# Designing a minibinder for a Dyella universal stress protein

The target is a universal stress protein from Dyella.

Target sequence: MANRLLVLYDGSADTRRAVEEALELAAEVHASLFVLAIRLEEEAVSAVEVGERLTQDLVGFAHQGTPLGVDVDASYLDAPTPDLLQQILLAHGIDRIIMGRPEGGASRTNTLLLKALHDDCSIPITVVG

Starting binder sequence: MKTYLEIFREMVERYKAAPTKAGKLRVLNESEREIRESDDPDKQVRAILLNRVGEMTPRLLRQ

The predicted pose of the binder on its target:
């Protein structure tokens, strides 16, 4: 059984829903949850403004974990490459990744995650949504 | 008592207002110290915000 789950968050409704479902799953299986917020590089808004908004969202998610008995760790990465993301995944001992189902068919966050996982990084993925 | 999130929000405003890289760096350093010295007991939020401030410093220095 997975002990530490990871979910990516980019501020979209799709990834917000994925975080919320990951919290419920973590509570059900008694796992900890790592919420990793990312800014996608093509966004036109200021990196500082995006980072502020996403960081406040992470605080909210951590507070949501408390009544569920879920230990939430959260971090922000500004426009990470697939290689950096893979390094973070391995360094944090992630046992399973929770990935949201995109409503529009395309998800740049999911694409980044899948690029990070190719080859020797075989962390299993659970799709929610 | 000022919460960690209040310290962070004020930091962001001071950071945006600072006209130089050196001034922005001072804001980050002062805010990190303020977070570390705060009496706010919310350890999860402290860790989140220290991670964010720590991420901003090396990015600023590379600009």
């Amino acid at each position: 059984m997975a002990n530490r789950l990871l979910v990516l968050y980019d501020g979209s409704a799709d990834t917000r829903r994925a975080v919320e479902e990951a919290l419920e799953l973590a509570a059900e299986v008694h796992a900890s949850l790592f919420v990793l917020a990312i800014r996608l590089e093509e966004e036109a808004v200021s990196a500082v403004e995006v980072g502020e908004r996403l960081t406040q969202d992470l605080v909210g998610f951590a507070h949501q974990g408390t009544p569920l008995g879920v230990d939430v760790d959260a971090s922000y990465l500004d426009a990470p490459t697939p290689d950096l993301l893979q390094q973070i995944l391995l360094a944090h001992g992630i046992d399973r990744i929770i990935m949201g189902r995109p409503e529009g068919g395309a998800s740049r966050t999911n694409t980044l995650l899948l690029k990070a996982l190719h080859d020797d990084c075989s962390i299993p993925i659970t799709v929610v949504g | 008592m000022k919460t960690y999130l209040e310290i962070f929000r004020e930091m962001v405003e001071r950071y945006k207002a600072a006209p130089t890289k050196a001034g922005k760096l001072r804001v980050l350093n002062e805010s990190e110290r303020e977070i570390r010295e705060s009496d706010d007991p919310d350890k999860q939020v402290r860790a989140i915000l220290l991670n964010r401030v720590g991420e901003m410093t090396p990015r600023l220095l590379r600009q």

Every structure and binding effect described here is a computed prediction, not a measurement.

## Arg52→Gly

Arg52, in the binder's third helix, lies against target Gly51, Thr55 and Tyr76. Is the Arg52→Gly variant predicted to bind more tightly than the starting design?

Yes, far more tightly. Gly52 only grazes Thr55 and Tyr76, but binder Leu49 now reaches target Val59, and binder Glu55 gains target Leu77 and a hydrogen bond to the Asp78 backbone. Elsewhere, a salt bridge, a hydrogen bond and a like-charge pairing disappear. Removing the long side chain probably lets the helix settle closer. This variant becomes the parent, the design on which changes are built.

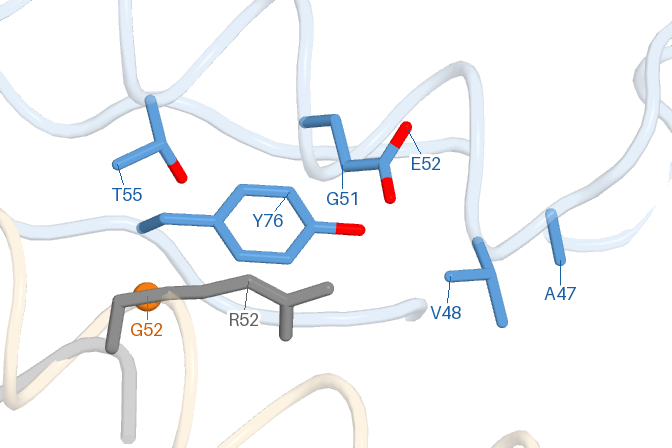
Arg52→Gly, with the old side chain in gray, the new residue in orange, and target residues including Gly51, Thr55 and Tyr76 in blue. Each close-up shows one of several predicted models, with close polar atoms joined by dashes; the text goes by what most predictions agree on, which may be fewer bonds.

## Glu55→Gln

One turn along, binder Glu55 touches target Tyr76 and Leu77 and hydrogen-bonds to the Asp78 backbone. Will the target be bound less tightly after Glu55→Gln?

No, predicted binding is about equal, and the parent stays. Glutamine keeps the same contacts, which suggests that they do not require a negative charge.

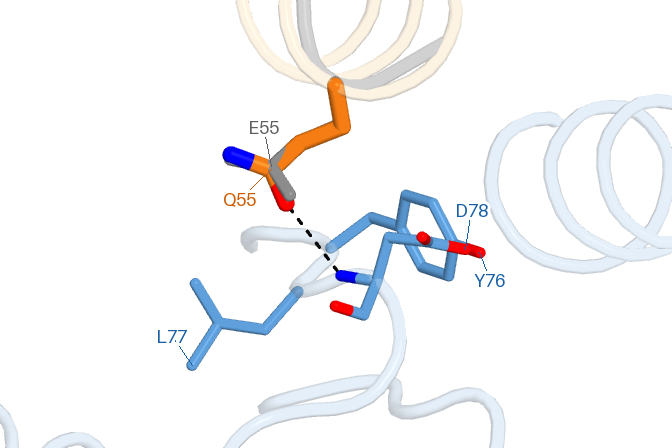
Glu55→Gln beside target Tyr76, Leu77 and Asp78.

## Gly52→Ala

Binder Gly52 only brushes target Thr55 and Tyr76. Could adding a methyl group with Gly52→Ala boost affinity?

No, it is predicted to reduce binding, so glycine stays. Alanine rests on Thr55, and binder Lys16 and Asp42 regain polar contacts with target Glu49 and His63. However, binder Leu49 loses target Val59, and binder Met56 loses target Gly51 and Glu52. Even a methyl group seems to prop the helix away.

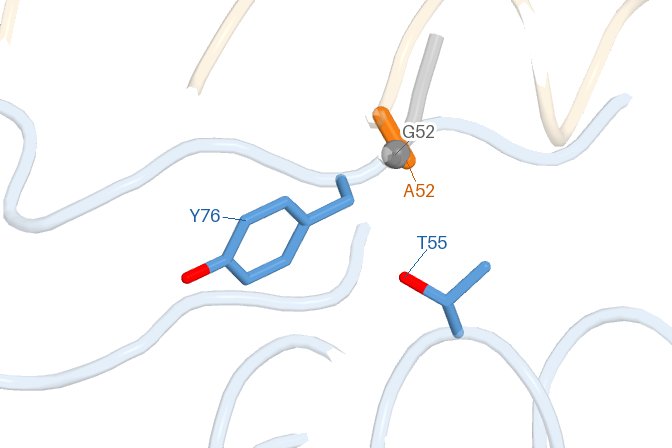
Gly52→Ala beside target Thr55 and Tyr76.

## Ile48→Phe and Leu49→Tyr

In the binder's third helix, Ile48 nestles against target Leu58, Val59 and Ala74, while Leu49 also meets Val59. Would Ile48→Phe with Leu49→Tyr strengthen the grip?

No, the modelled grip weakens greatly, and the pair is dropped. Phe48 adds target Ala62 and Asp73, and Tyr49 adds target Thr55, but binder Gln44 loses target Ala62 and Val72, and binder Val45 loses target His63. The rings may be too bulky for this end of the helix to stay seated, though neither can be blamed individually.

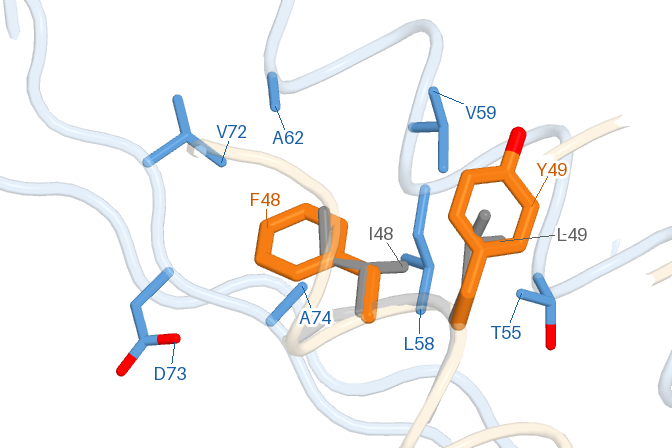
Ile48→Phe and Leu49→Tyr among target Thr55, Leu58, Val59, Ala62 and Ala74.

## Met56→Phe and Arg59→Glu

Farther along that helix, binder Met56 covers target Val48, Gly51 and Glu52. Binder Arg59 touches target Ala47 and Val48 and forms a salt bridge with Asp78, despite the target's positive Arg39 nearby. Which way does affinity move with Met56→Phe and Arg59→Glu?

Sharply downward in the prediction, so neither is kept. Phe56 misses Glu52, while Glu59 holds only Ala47 and puts a negative charge near Asp78. Trading attraction for repulsion plausibly hurts, but the ring may contribute too.

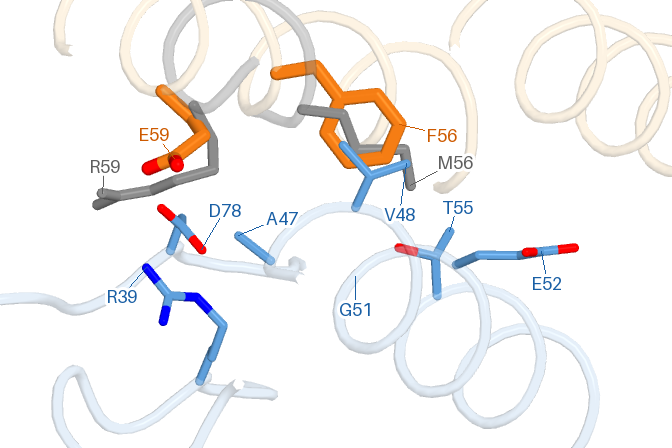
Met56→Phe and Arg59→Glu with target Arg39, Ala47, Val48, Glu52 and Asp78.

## Leu49→Ile and Arg62→Ala

Binder Leu49 leans on target Val59, and Arg62, near the binder's C-terminus, just reaches target Asp78. Does the variant with Leu49→Ile and Arg62→Ala bind more tightly than the parent?

No, it is predicted to bind far less tightly and is set aside. Ile49 still meets Val59, but Ala62 has no lasting contact, and binder Met56 and Arg59 lose some packing. Isoleucine's branching near the backbone could shift the helix, or the positive charge near Asp78 could be missed.

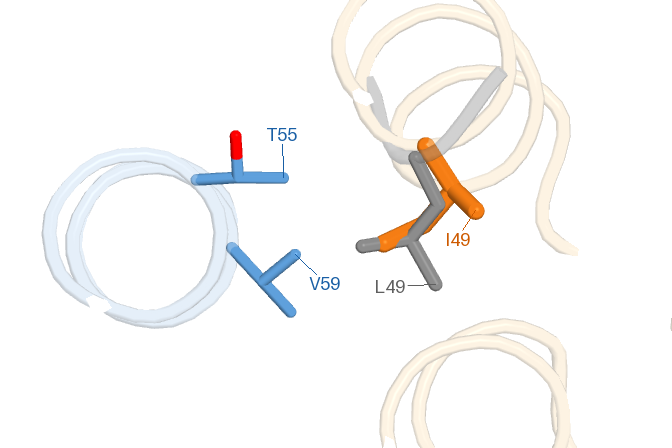
Leu49→Ile beside target Thr55 and Val59.

## Met11→Tyr

Met11, in the binder's first helix, rests against target Glu52. Will the target be held less tightly after Met11→Tyr?

Yes, predicted binding is much weaker, and methionine stays. Tyr11 makes no stable contact with the target. A rigid ring may not fit where a flexible chain does, although the lost contact hardly explains so large a drop.

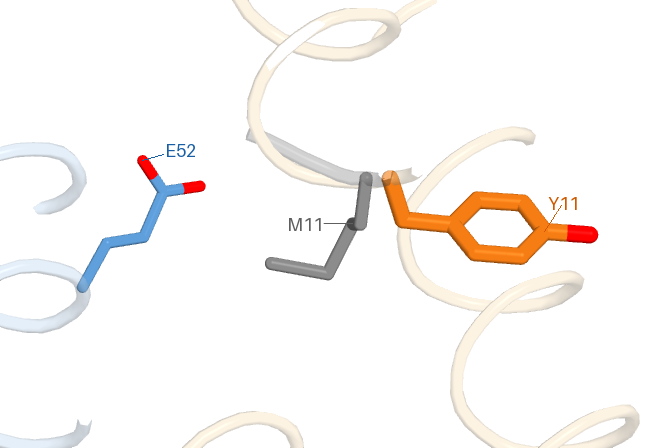
Met11→Tyr with target Glu52.

## Glu6→Asp and Val12→Trp

Also in the binder's first helix, Glu6 has no lasting target contact, while Val12 touches target Glu52. Could Glu6→Asp with Val12→Trp boost affinity?

Yes, the pair is predicted to boost binding, and both changes enter the parent. Trp12 spreads across target Val48, Glu49 and Glu52, while Asp6 remains out of contact. The broad ring probably helps by covering valine and the glutamates' carbon stems, though neither change is tested alone.

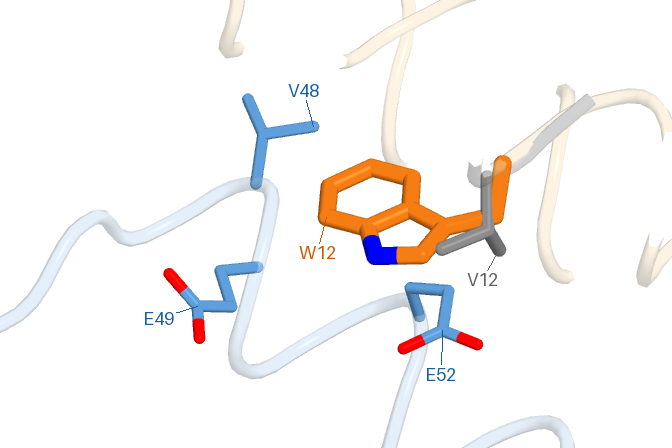
Val12→Trp beside target Val48, Glu49 and Glu52.

## Gly52→Ala and Arg59→His

In this parent, binder Gly52 skims target Thr55, and binder Arg59 meets target Ala47 and Val48 and pairs with Asp78. Would Gly52→Ala with Arg59→His tighten the hold?

No, the computed hold is far weaker, and the parent stands. Ala52 presses on Thr55, binder Leu49 loses target Val59, and His59 retains only Ala47. Crowding at position 52 and the loss of the salt bridge with a shorter, mostly neutral histidine could both matter.

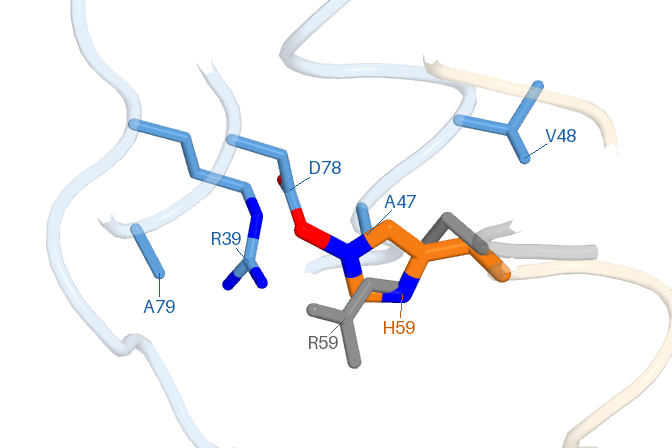
Arg59→His with target Arg39, Ala47, Val48 and Asp78.

## Gly52→Ala in the Trp12 parent

Binder Gly52, with its faint touch on target Thr55, now changes while binder Arg59 stays. In which direction does affinity move with Gly52→Ala alone?

Predicted affinity falls steeply, so glycine remains. Ala52 again sits on Thr55 and binder Leu49 again loses target Val59, while Arg59 slips off target Val48. Alanine alone is enough to do harm, which supports the idea that the helices need to approach closely here.

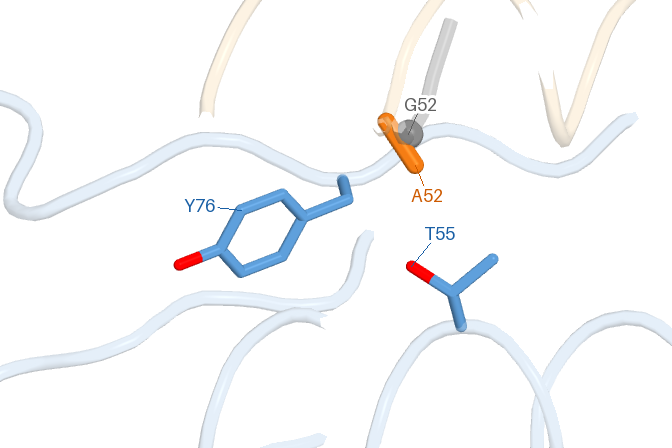
Gly52→Ala with target Thr55 and Tyr76.

## Gln44→Tyr

Early in the third helix, binder Gln44 touches target Ala62 and hydrogen-bonds to the backbone of target Val72. Does the Gln44→Tyr variant bind more tightly than the parent?

No, far less tightly by prediction, and it is discarded. Tyr44 only grazes target Asp71, Val72 and Asp73. Its ring apparently cannot reproduce the amide's hydrogen bond or its fit against Ala62.

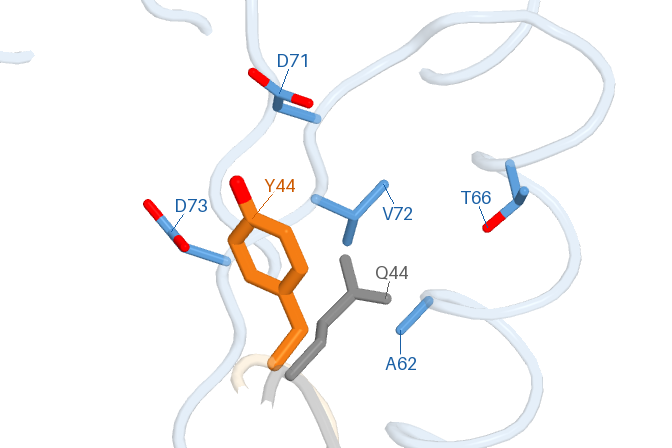
Gln44→Tyr near target Ala62, Asp71, Val72 and Asp73.

## Trp12→Phe and Glu55→Asp

Binder Trp12 covers target Val48, Glu49 and Glu52, while binder Glu55 engages target Tyr76, Leu77 and the Asp78 backbone. Will binding be looser after Trp12→Phe and Glu55→Asp?

Yes, modelled binding is much looser, and neither change is kept. The binder adopts a different pose, with Phe12 on target Ala47, Val48 and Asp78. Asp55 touches target Ile88 and hydrogen-bonds to Ser75 and His92. The smaller side chains may lack the reach to hold the earlier arrangement, but their effects cannot be separated.

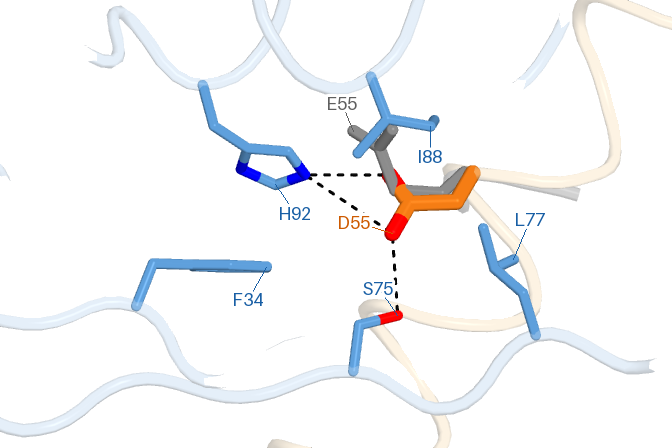
Glu55→Asp with target Ser75, Ile88 and His92, the old binder laid onto the new pose.

## Glu55→Leu

Binder Glu55 combines packing against target Tyr76 and Leu77 with a hydrogen bond to the Asp78 backbone. Could the hydrophobic change Glu55→Leu raise affinity?

No, it is expected to lower it, and the parent is unchanged. Leu55 keeps only Tyr76, while binder Asn51 and Arg59 lose their packing on target Ser75 and Val48, respectively. Leucine's side chain cannot hydrogen-bond, so the site seems to favor a polar tip.

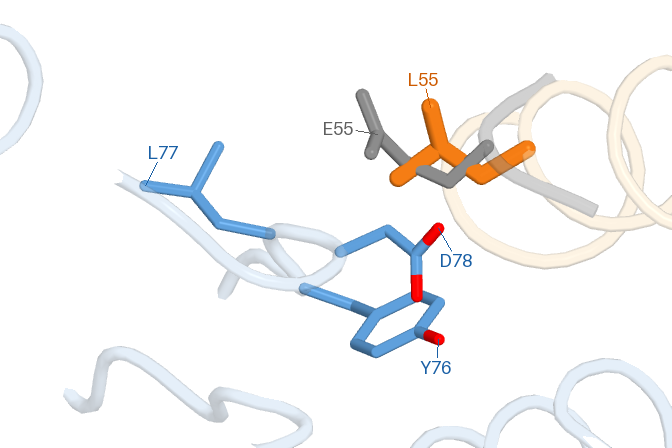
Glu55→Leu beside target Tyr76, Leu77 and Asp78.

## Asp42→Glu and Arg59→Tyr

Asp42, in a binder loop, lightly touches target His63. Binder Arg59 lies on target Ala47 and Val48 and bridges to Asp78. Would Asp42→Glu with Arg59→Tyr strengthen the grip?

No, the prediction is far worse, and both are dropped. The binder cannot be placed reliably, so there are no new contacts to interpret. Tyrosine cannot supply the salt bridge, which is one possible cause, but the loop change is not ruled out.

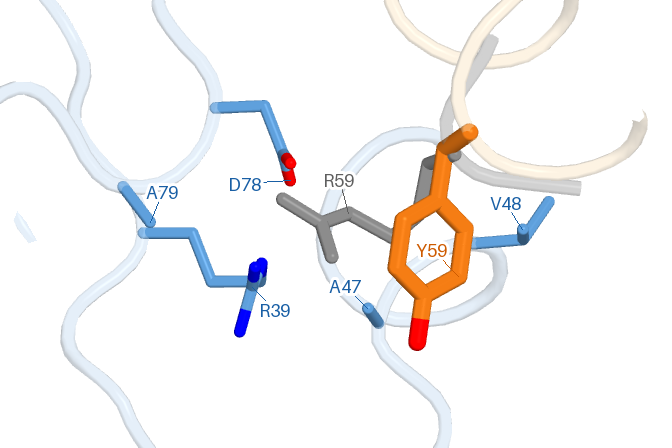
Arg59→Tyr near target Arg39, Ala47, Val48 and Asp78, the variant laid onto the parent's pose.

## Arg33→Lys and Glu55→Gly

Arg33, in the binder's second helix, makes no persistent target contact, whereas binder Glu55 meets target Tyr76, Leu77 and Asp78. Where does affinity go with Arg33→Lys and Glu55→Gly?

Computed affinity drops a long way, so the parent stays. Neither new residue holds the target. Glycine removes the interacting side chain and may loosen the helix, making it the likelier cause, though it is not tested alone.

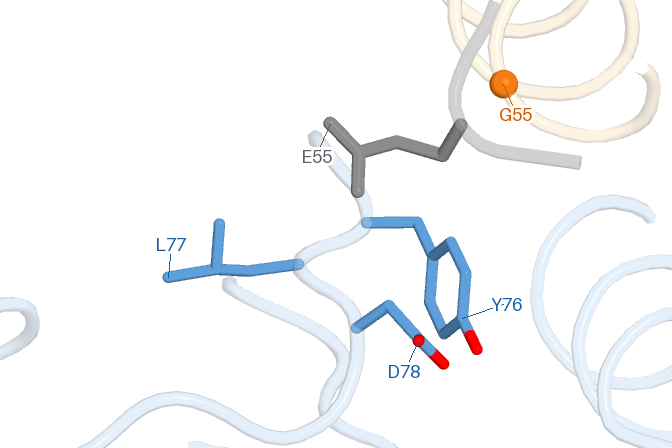
Glu55→Gly with target Tyr76, Leu77 and Asp78.

## Gln44→Trp

Binder Gln44 sits against target Ala62 and bonds to the target's Val72 backbone. Does the Gln44→Trp variant hold the target more tightly than the parent does?

No, it is predicted to do much worse and is not kept. No trustworthy pose emerges, so contacts cannot explain the result. Together with tyrosine's outcome, it suggests that a slim amide suits this site better than a large ring.

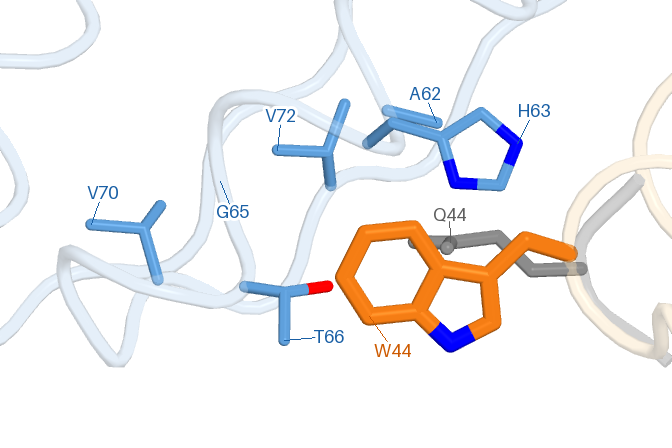
Gln44→Trp with target Ala62, His63, Thr66 and Val72.

## Glu55→Gln in the Trp12 parent

Binder Glu55 still touches target Tyr76 and Leu77 and bonds to the Asp78 backbone. With binder Asp6 and Trp12 now present, will the target be bound less tightly after Glu55→Gln?

No, it is predicted to be bound more tightly, and the change is kept. Gln55 makes the same contacts. Removing a negative charge near Asp78 may help, but the contacts do not explain why the same change makes little difference in the earlier parent.

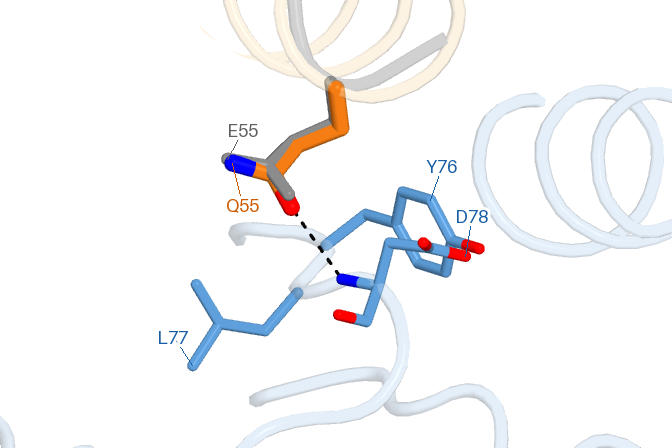
Glu55→Gln alongside target Tyr76, Leu77 and Asp78.

## What this target wants from a binder

The best design carries Glu6→Asp, Val12→Trp, Arg52→Gly and Glu55→Gln. It is predicted to bind far better than the start, with a confidently modelled interface.

Final sequence: MKTYLDIFREMWERYKAAPTKAGKLRVLNESEREIRESDDPDKQVRAILLNGVGQMTPRLLRQ

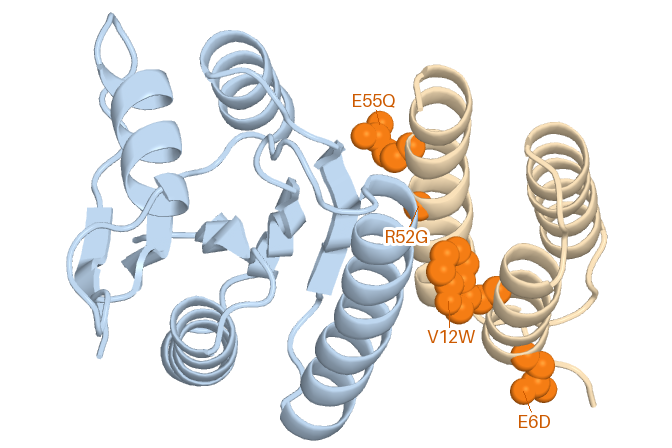
The whole final complex, with the target in pale blue, the binder in pale orange, and side chains that differ from the start as orange spheres.

The predictions favor a binder whose third helix lies close against the target's helix and neighboring strand. Glycine at binder position 52, opposite target Thr55, appears to allow this fit. Around it, nonaromatic hydrophobic side chains do the packing: binder Ile48 and Leu49 on target Val59, and binder Met56 on target Val48, Gly51 and Glu52.

Along the strand, they favor polar side chains that reach the target's backbone. Binder Gln44, Asn51 and Gln55 hydrogen-bond to target Val72, Tyr76 and Asp78, respectively, and glutamine at 55 does at least as well as glutamate. Long, positive side chains, binder Arg59 and Arg62, pair with target Asp78.

In the binder's first helix, they favor keeping Met11 and an aromatic face of Phe8, Trp12 and Tyr15 over the target helix from Val48 to Thr55.

The predictions disfavor alanine or arginine at binder position 52, large rings at 44, tyrosine at 11 and leucine at 55. Rings at 48, 49 and 56, shorter residues at 55, and replacements for Arg59 or Arg62 also look unpromising, although that evidence comes only from paired changes.